# Mutating an antibody Fv against bacterial thioredoxin

The starting design was an antibody Fv, a pair of heavy and light variable domains, directed against a bacterial thioredoxin. When the complex was modelled, the Fv had no well-defined position on the target, so no contacts could reliably be assigned to it. All structures and mutational effects described here came from computation, and none was measured in the laboratory.

Target sequence: MASGVIEVKDATFKDEVLDATEPVLVDFWAEWCGPCRMMAPVVEQMAQAYSGKMKVAKLNVDENPESASAYGVMSIPTLILFKGGKAVERFVGFRPKQELARLVDAKL

Starting design: VH: QVQLVQSGAEVKKPGSSVKVSCKASGYTFTFSMISWVRQAPGQGLEYLGYIIPSDGHTNYNEKFKGRVTITADKSTSTAYMELSSLRSEDTAVYYCARSRISDESSWGLDVWGQGTMVTVSS VL: DVVMTQSPLSLPVTLGQPASISCRSSQSLLYTILLLRFNWFQQRPGQSPRRLIYKASDRASGVPDRFSGSGSGTDFTLKISRVEAEDVGVYYCMQRFNGQLTFGQGTKLEIK

Predicted structure:
């Protein structure tokens, strides 16, 4: 059974994130980033909790430099909330689920 | 003072293994990664892989995957690189080097060990 | 696989004259984050490499200001405004791409 978190690449970013009709929360991460690995289960929990309300995706910045650069991602983890193809909020650094959920809810 | 001090030169027979150590001092070992790079005599630099000591995460150059193992001991601030099934073309100086992992701008092997000569011969 | 191609591979220079070393990546490095991953190293005879330039253009601590780096996309340049005897050695570019480190083949700088 696949995770609720969708893997997105530079080639699929437009279709999966920018053209999506629902809000999309994108986790920008890399293998070398310890806090990103700690964030992974939080992001999975968000995908479960927001099923049907918000798409949750992840993008590896080592493999996908175009999207990371386009949105000015210079430190990780960074999560960006997209609505209607536009970045509407940015969350930098590790956050526990409850805090992330509260911040996301304020912008949905 | 930030330092990486490597173990001494080794002479090995083909088919054997070598394990090179890299002891870090002068900084918090778990706040960085250790990369391994080799240089055959008269040749350029070749990446082998890295380890992140805080959680043991590793990444290897595909060319060496299956023959190289990189480990770290947090209690002694020491990283290790083991290369198995040695061949004469593995004769090289092996370096460890540090990268800080605070952000993307810190990647660059800012501190290098002194190098360890590994000679593979009959 | 990313290939980093340096030119020239051998660079004889008269003391006090400028030197220029080029590094070309087989992959486009047009985006800002890719510049953060581009570095130059100097290896003097018998020594370990040391970092000269990071983020394509920033000098590492202790590196004289006669060294400068520039470039974007696929083409990067290391310049030495006035070569000194201590600059003899091999110069390497390096890029991190897909979690891997790739070095150029090196440029040997010699005093003629």
């Amino acid at each position: 059974m696949a995770s609720g978190v969708i893997e997105v690449k530079d080639a699929t970013f437009k279709d999966e994130v920018l053209d999506a009709t629902e809000p999309v929360l994108v986790d920008f991460w890399a293998e070398w980033c310890g806090p990103c690995r700690m964030m992974a289960p939080v992001v999975e929990q968000m995908a479960q909790a927001y099923s049907g309300k918000m798409k949750v995706a992840k993008l590896n910045v080592d493999e996908n430099p175009e999207s990371a650069s386009a949105y000015g991602v210079m430190s990780i983890p960074t999560l960006i909330l997209f609505k209607g193809g536009k970045a509407v909020e940015r969350f930098v650094g590790f956050r526990p689920k409850q805090e992330l959920a509260r911040l996301v809810d304020a912008k949905l | 003072q930030v330092q990486l001090v490597q173990s001494g030169a080794e002479v090995k027979k083909p088919g054997s293994s070598v394990k090179v150590s890299c002891k870090a001092s002068g900084y918090t070992f778990t706040f960085s990664m250790i990369s391994w790079v080799r240089q055959a005599p008269g040749q350029g630099l070749e990446y082998l892989g890295y380890i992140i000591p805080s959680d043991g995460h590793t990444n290897y150059n595909e060319k060496f995957k299956g023959r190289v193992t990189i480990t770290a001991d947090k209690s002694t601030s020491t990283a290790y690189m083991e290369l198995s099934s040695l061949r004469s073309e593995d004769t090289a100086v092996y370096y460890c080097a540090r990268s800080r992992i605070s952000d993307e701008s810190s990647w660059g092997l800012d501190v290098w060990g002194q190098g360890t000569m590994v000679t593979v011969s009959s | 696989d990313v290939v980093m191609t340096q030119s020239p591979l051998s660079l004889p220079v008269t003391l006090g004259q400028p030197a220029s070393i080029s590094c070309r990546s087989s992959q486009s490095l047009l985006y800002t984050i890719l510049l953060l991953r581009f570095n130059w190293f100097q290896q003097r005879p018998g020594q370990s490499p040391r970092r000269l330039i990071y983020k394509a253009s920033d000098r590492a601590s202790g590196v004289p200001d006669r060294f400068s780096g520039s470039g974007s996309g696929t083409d990067f340049t290391l310049k030495i405004s006035r070569v000194e005897a201590e600059d003899v050695g091999v110069y390497y570019c390096m890029q991190r791409f897909n979690g891997q480190l790739t070095f150029g083949q090196g440029t040997k700088l010699e005093i003629k």

Residues are numbered sequentially along each chain, without an antibody numbering scheme, and those of the Fv are labelled heavy or light. Each mutant was made from, and compared with, the best design up to that point, called the working design.

## 1. Heavy Asp55→Trp and light Leu34→Phe

Heavy Asp55→Trp in CDR-H2, combined with light Leu34→Phe in CDR-L1, reduced predicted binding. Both mutations introduced aromatic rings, and the first also removed a negative charge. Such rings can bury a broad surface, provided they meet a matching one. The Fv's placement was uncertain before and after, so the loss could not be traced to a contact or to either mutation.

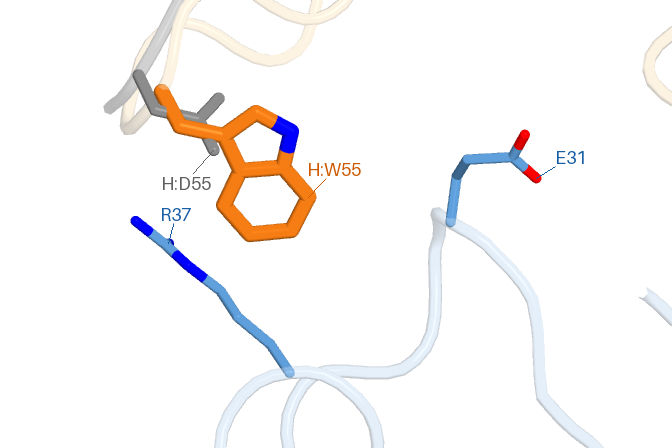
Heavy Asp55→Trp beside target Glu31 and Arg37, with the old binder laid onto the new pose, the old side chain in gray, the new one in orange and target residues in blue. Each close-up shows one of several predicted models, with close polar atoms joined by dashes; the text follows the consensus of the predictions, so the two can differ.

## 2. Light Tyr31→Val and light Gly99→Ala

Light Tyr31→Val in CDR-L1 was paired with light Gly99→Ala in CDR-L3, and predicted binding was reduced. Valine lacks tyrosine's ring and hydroxyl, while alanine allows fewer backbone conformations than glycine. Either difference might have mattered, but there was no dependable interface on which to judge them.

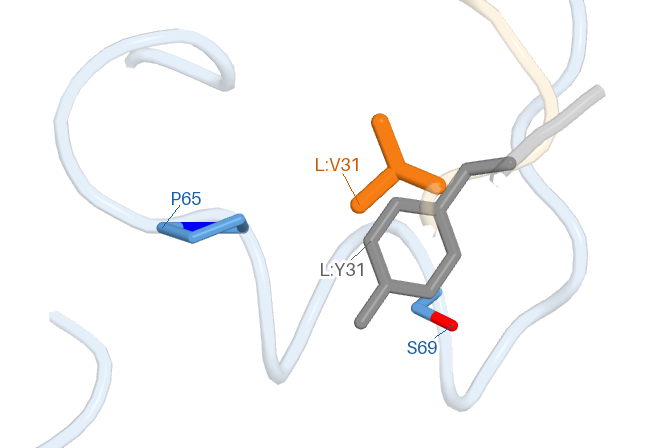
Light Tyr31→Val with target Pro65 and Ser69, the old binder superimposed on the new pose.

## 3. Light Arg96→Lys

The single mutation light Arg96→Lys, in CDR-L3, reduced predicted binding. It preserved the positive charge but replaced a flat guanidinium group, suited to stacking and hydrogen bonding, with a compact amine. Charge alone may therefore have been insufficient here, although the complex remained too poorly defined to confirm this.

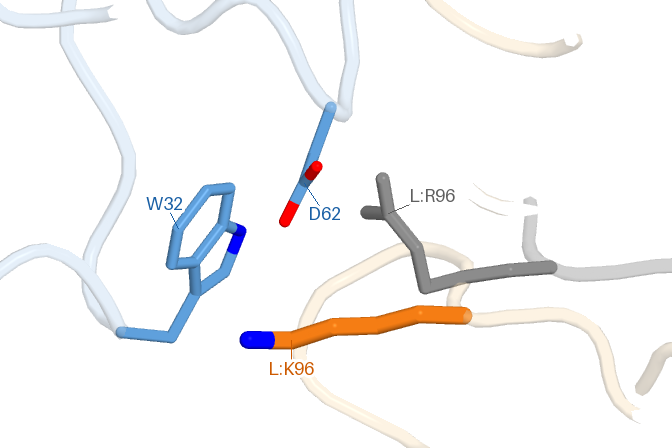
Light Arg96→Lys with target Trp32 and Asp62.

## 4. Heavy His57→Tyr

With heavy His57→Tyr in CDR-H2, predicted binding was reduced. The side chain remained aromatic, but it grew longer and exchanged its ring nitrogens for a hydroxyl. This mutant also lacked a settled orientation, and contacts offered no explanation.

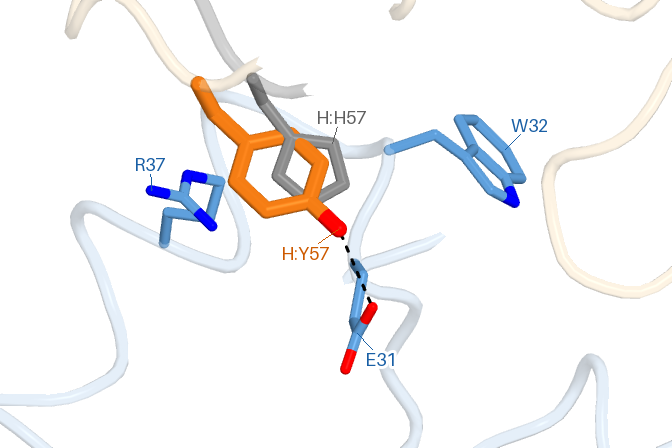
Heavy His57→Tyr with target Glu31, Trp32 and Arg37.

## 5. Heavy Asp55→Arg and heavy Glu104→Gln

A mutant carrying heavy Asp55→Arg in CDR-H2 and heavy Glu104→Gln in CDR-H3 had reduced predicted binding. One negative charge was reversed and another neutralized. The more positive loops may have suited the target less well, but no reliable geometry supported that inference, and the two effects could not be separated.

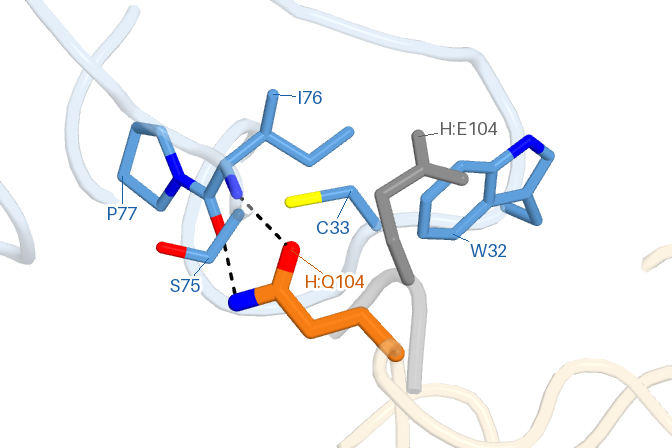
Heavy Glu104→Gln with target Trp32, Cys33, Ser75, Ile76 and Pro77, the old binder superimposed on the new pose.

## 6. Heavy His57→Lys

Heavy His57→Lys reduced predicted binding. A compact ring gave way to a flexible, positively charged chain, and the Fv still had no clear footing. Since tyrosine had also fared worse, histidine's size or hydrogen-bonding pattern may have been preferable to both.

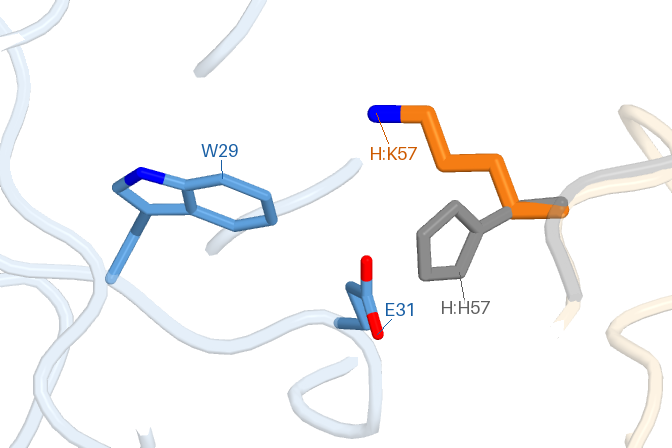
Heavy His57→Lys with target Trp29 and Glu31, the old binder superimposed on the new pose.

## 7. Heavy Tyr50→Arg

When heavy Tyr50→Arg was made in CDR-H2, predicted binding was reduced. Arginine's charge generally makes it more costly to bury than tyrosine, though neither model was definite enough to show whether that applied. The starting design remained the working design.

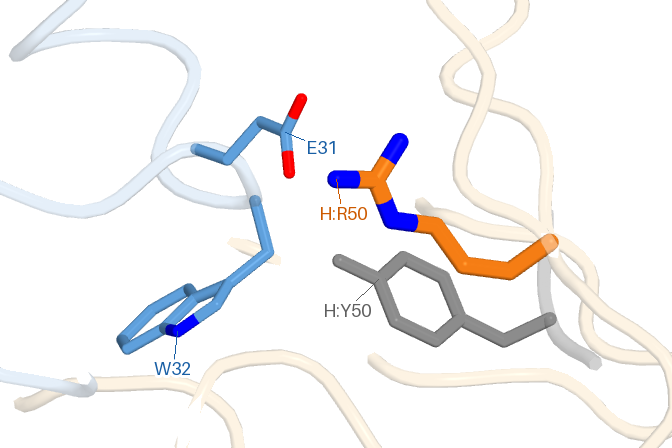
Heavy Tyr50→Arg with target Glu31 and Trp32.

## 8. Heavy Ile101→Ser

Heavy Ile101→Ser, in CDR-H3, improved predicted binding, and this mutant became the working design. The Fv could now be placed on the target, with the serine just grazing target Gly34 and Pro35 at the start of a helix.

So faint a contact hardly accounted for the gain. A plausible inference is that the branched isoleucine had obstructed the loop's approach, whereas the small, polar serine let it settle. A mutation can help through what it removes as well as through what it adds.

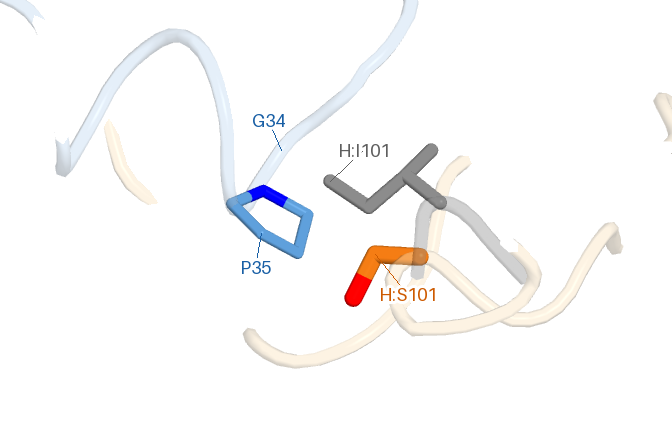
Heavy Ile101→Ser with target Gly34 and Pro35, the old binder superimposed on the new pose.

## 9. Heavy Ser54→Tyr

With heavy Ser54→Tyr in CDR-H2, predicted binding was greatly improved. The serine had made no persistent contact with the target, whereas the tyrosine rested against the helical target residue Met38. Heavy Phe31, in CDR-H1, also came into contact with that methionine.

Methionine's flexible, sulfur-containing side chain fits well against aromatic rings. The tyrosine probably spanned a gap that serine could not, forming a small hydrophobic cluster with the phenylalanine. The mutation was carried forward alongside heavy Ser101.

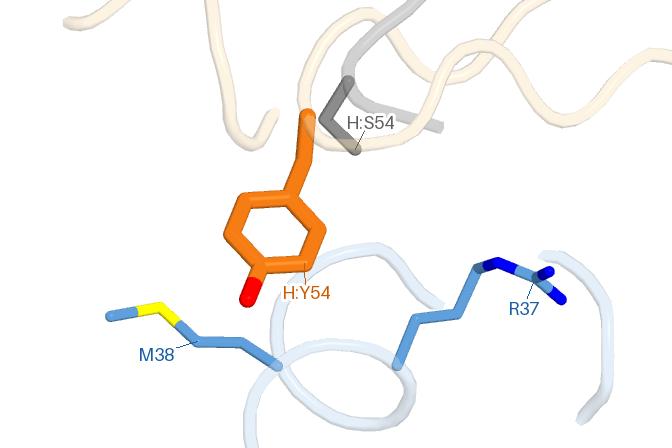
Heavy Ser54→Tyr with target Arg37 and Met38.

## 10. Light Leu34→Asp and light Asn98→Lys

Light Leu34→Asp in CDR-L1 and light Asn98→Lys in CDR-L3 together improved predicted binding. The aspartate lay against target Pro65, as the leucine had. The asparagine had only brushed target Trp32 and Asp62, while the longer lysine packed against target Glu63. Elsewhere, light Tyr31 lost its contact with target Ser69.

A positive side chain should suit this acidic target loop, although no salt bridge to the lysine was seen. Aspartate may also have been better suited than leucine to a partly exposed site. Neither mutation was tested alone, so the credit belonged to the pair, and both entered the working design.

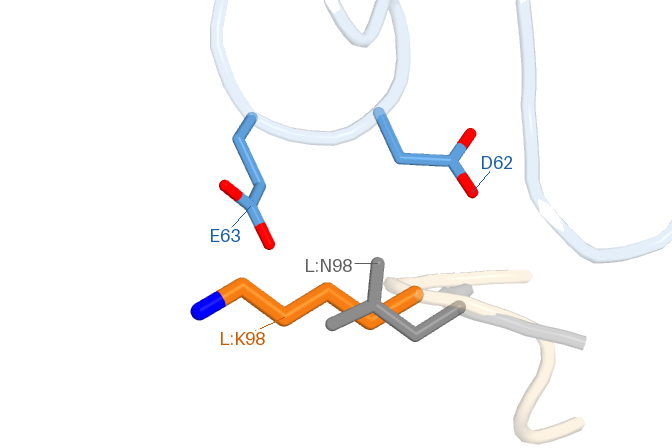
Light Asn98→Lys with target Asp62 and Glu63.

## 11. Light Lys55→Arg

Light Lys55→Arg, in CDR-L2, reduced predicted binding and was not retained. The lysine had lain against target Met74, which the arginine scarcely reached. Heavy Trp107 also lost its hydrogen bond to the backbone of the same methionine.

Because the charge was conserved, shape was the likelier cause. Lysine's slender hydrocarbon stem can serve as a packing surface, and arginine's broader tip may have disturbed a site shared by both chains.

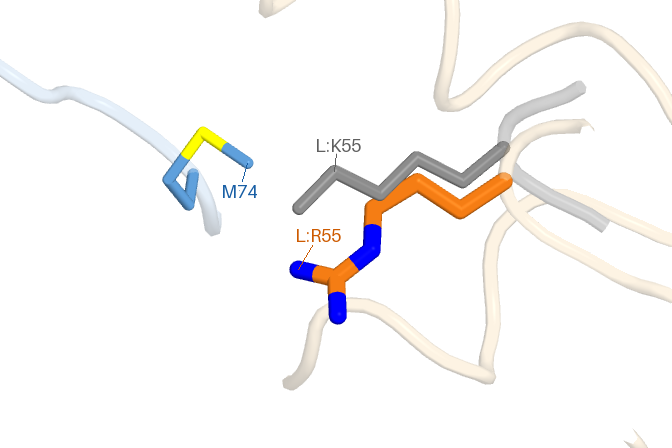
Light Lys55→Arg with target Met74.

## 12. Light Asp34→Tyr

The light Asp34→Tyr mutant had reduced predicted binding. Tyrosine preserved the contact with target Pro65 and added a hydrogen bond to the backbone of target Asp62. In the other chain, however, heavy Ser101 lost both its packing against target Ile76 and its hydrogen bonds to that residue's backbone, all present in the working design by this stage.

The larger ring may have shifted the Fv, gaining a local bond at the expense of CDR-H3. Phenylalanine at this position had also been part of a poorer design, mutant 1. Aspartate was kept.

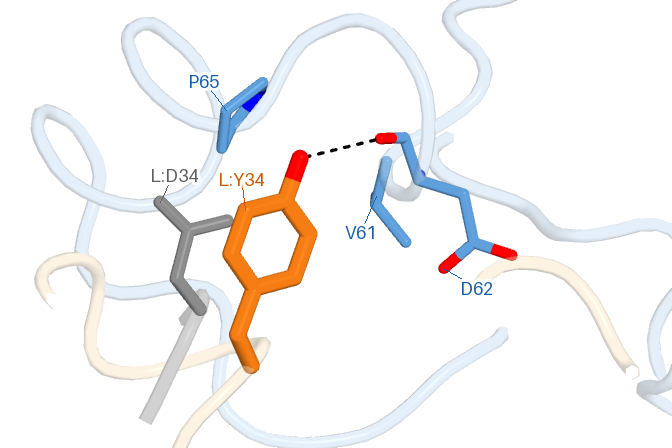
Light Asp34→Tyr with target Val61, Asp62 and Pro65.

## 13. Heavy Met33→Tyr

Heavy Met33→Tyr, in CDR-H1, greatly reduced predicted binding. Both side chains packed against target Trp32, and light Arg37 gained a hydrogen bond to the backbone of target Asp62. Once again, though, heavy Ser101 lost its packing and hydrogen bonding with target Ile76.

Methionine can bend around a tryptophan, whereas a rigid ring may have propped the surfaces apart near CDR-H3. As in mutant 12, a new hydrogen bond did not make up for the losses, and the working design stood.

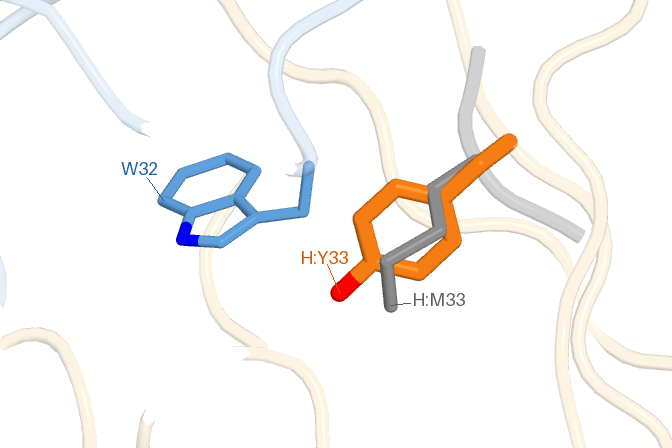
Heavy Met33→Tyr with target Trp32.

## 14. Heavy Tyr54→Gln and light Tyr31→Asn

Heavy Tyr54→Gln was combined with light Tyr31→Asn, and predicted binding was sharply reduced. The glutamine still met target Met38 but lacked the tyrosine's contact with target Arg37. The asparagine still touched target Glu66, but the hydrogen bond to it was gone, as was the packing against target Pro65. Heavy Ser101 also lost its packing and part of its hydrogen bonding with target Ile76.

Amides are polar, but they lack the broad face that tyrosine can lay against arginine or proline. That missing surface probably contributed, although the share of each mutation was unknown. Both tyrosines were kept.

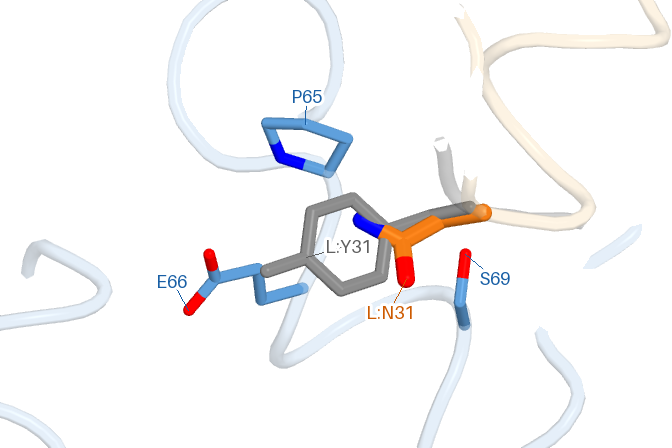
Light Tyr31→Asn with target Pro65, Glu66 and Ser69.

## 15. Heavy Tyr50→Arg and light Phe97→Leu

Together, heavy Tyr50→Arg and light Phe97→Leu greatly reduced predicted binding. The tyrosine had packed against target Trp32, while the arginine made only glancing contact. Light residue 97, in CDR-L3, had no lasting contact with the target in either form.

Loss of aromatic packing was the most evident explanation, consistent with the result for arginine alone in mutant 7. That test used a different background, however, and the leucine may have added to the damage by altering support for its loop. Neither mutation was adopted.

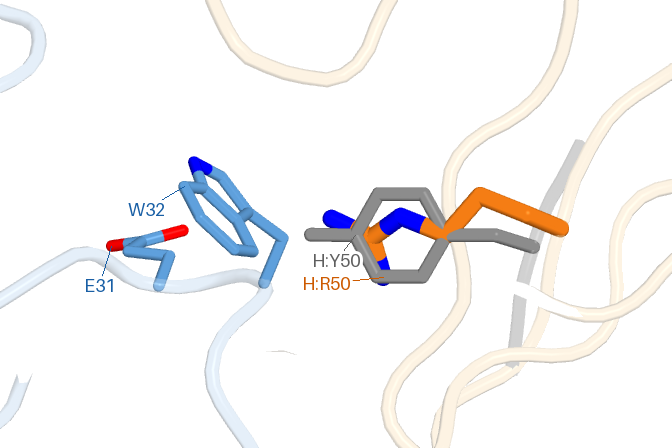
Heavy Tyr50→Arg shown with target Glu31 and Trp32.

## The resulting design

Mutant 10 was the best overall, carrying heavy Ser54→Tyr, heavy Ile101→Ser, light Leu34→Asp and light Asn98→Lys. Its predicted binding was greatly improved over the start, and its modelled interface was well defined.

Final design: VH: QVQLVQSGAEVKKPGSSVKVSCKASGYTFTFSMISWVRQAPGQGLEYLGYIIPYDGHTNYNEKFKGRVTITADKSTSTAYMELSSLRSEDTAVYYCARSRSSDESSWGLDVWGQGTMVTVSS VL: DVVMTQSPLSLPVTLGQPASISCRSSQSLLYTIDLLRFNWFQQRPGQSPRRLIYKASDRASGVPDRFSGSGSGTDFTLKISRVEAEDVGVYYCMQRFKGQLTFGQGTKLEIK

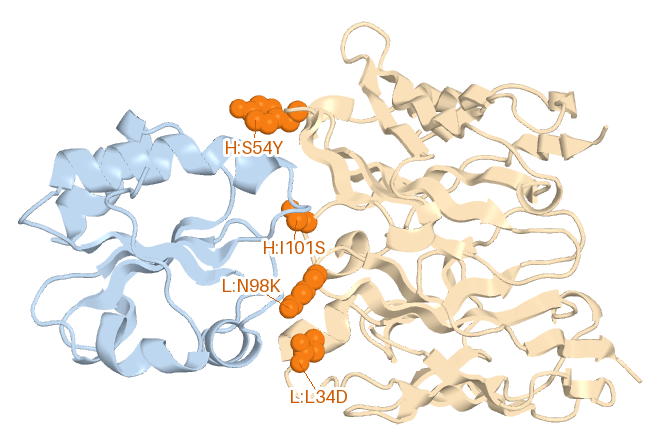
The whole final complex, with the target in pale blue, the binder in pale orange and the side chains that differ from the start as orange spheres.

## What this target wants from a binder

The predictions favored close packing around target Trp32, supplied by heavy Met33, Tyr50, Ile52 and Trp107 and by light Arg96. They preferred flexible methionine at heavy 33, an aromatic ring at heavy 50 and a small side chain at heavy 101. In the final model, heavy Ser101, Ser102 and Trp107 hydrogen-bonded to the target loop from Met74 to Ile76, and several poorer mutants lost part of that network.

At target Arg37 and Met38, the models favored tyrosine at heavy 54. Heavy Phe31 shared the methionine, while heavy His57 lay against the arginine and the acidic heavy Asp55 formed a salt bridge with it.

On the light chain, Tyr31, Ile33 and Asp34 covered the target helix around Pro65, and light Lys55 lay against target Met74. Positive side chains faced the acidic loop, with light Arg37 forming a salt bridge to target Asp62 and light Lys98 meeting target Glu63.

The predictions argued against bulky rings at heavy 33 and light 34, against replacing the interface tyrosines, and against treating lysine and arginine as interchangeable. They favored added bulk where it reached unused target surface, but not where it cost CDR-H3 its hold on the target backbone.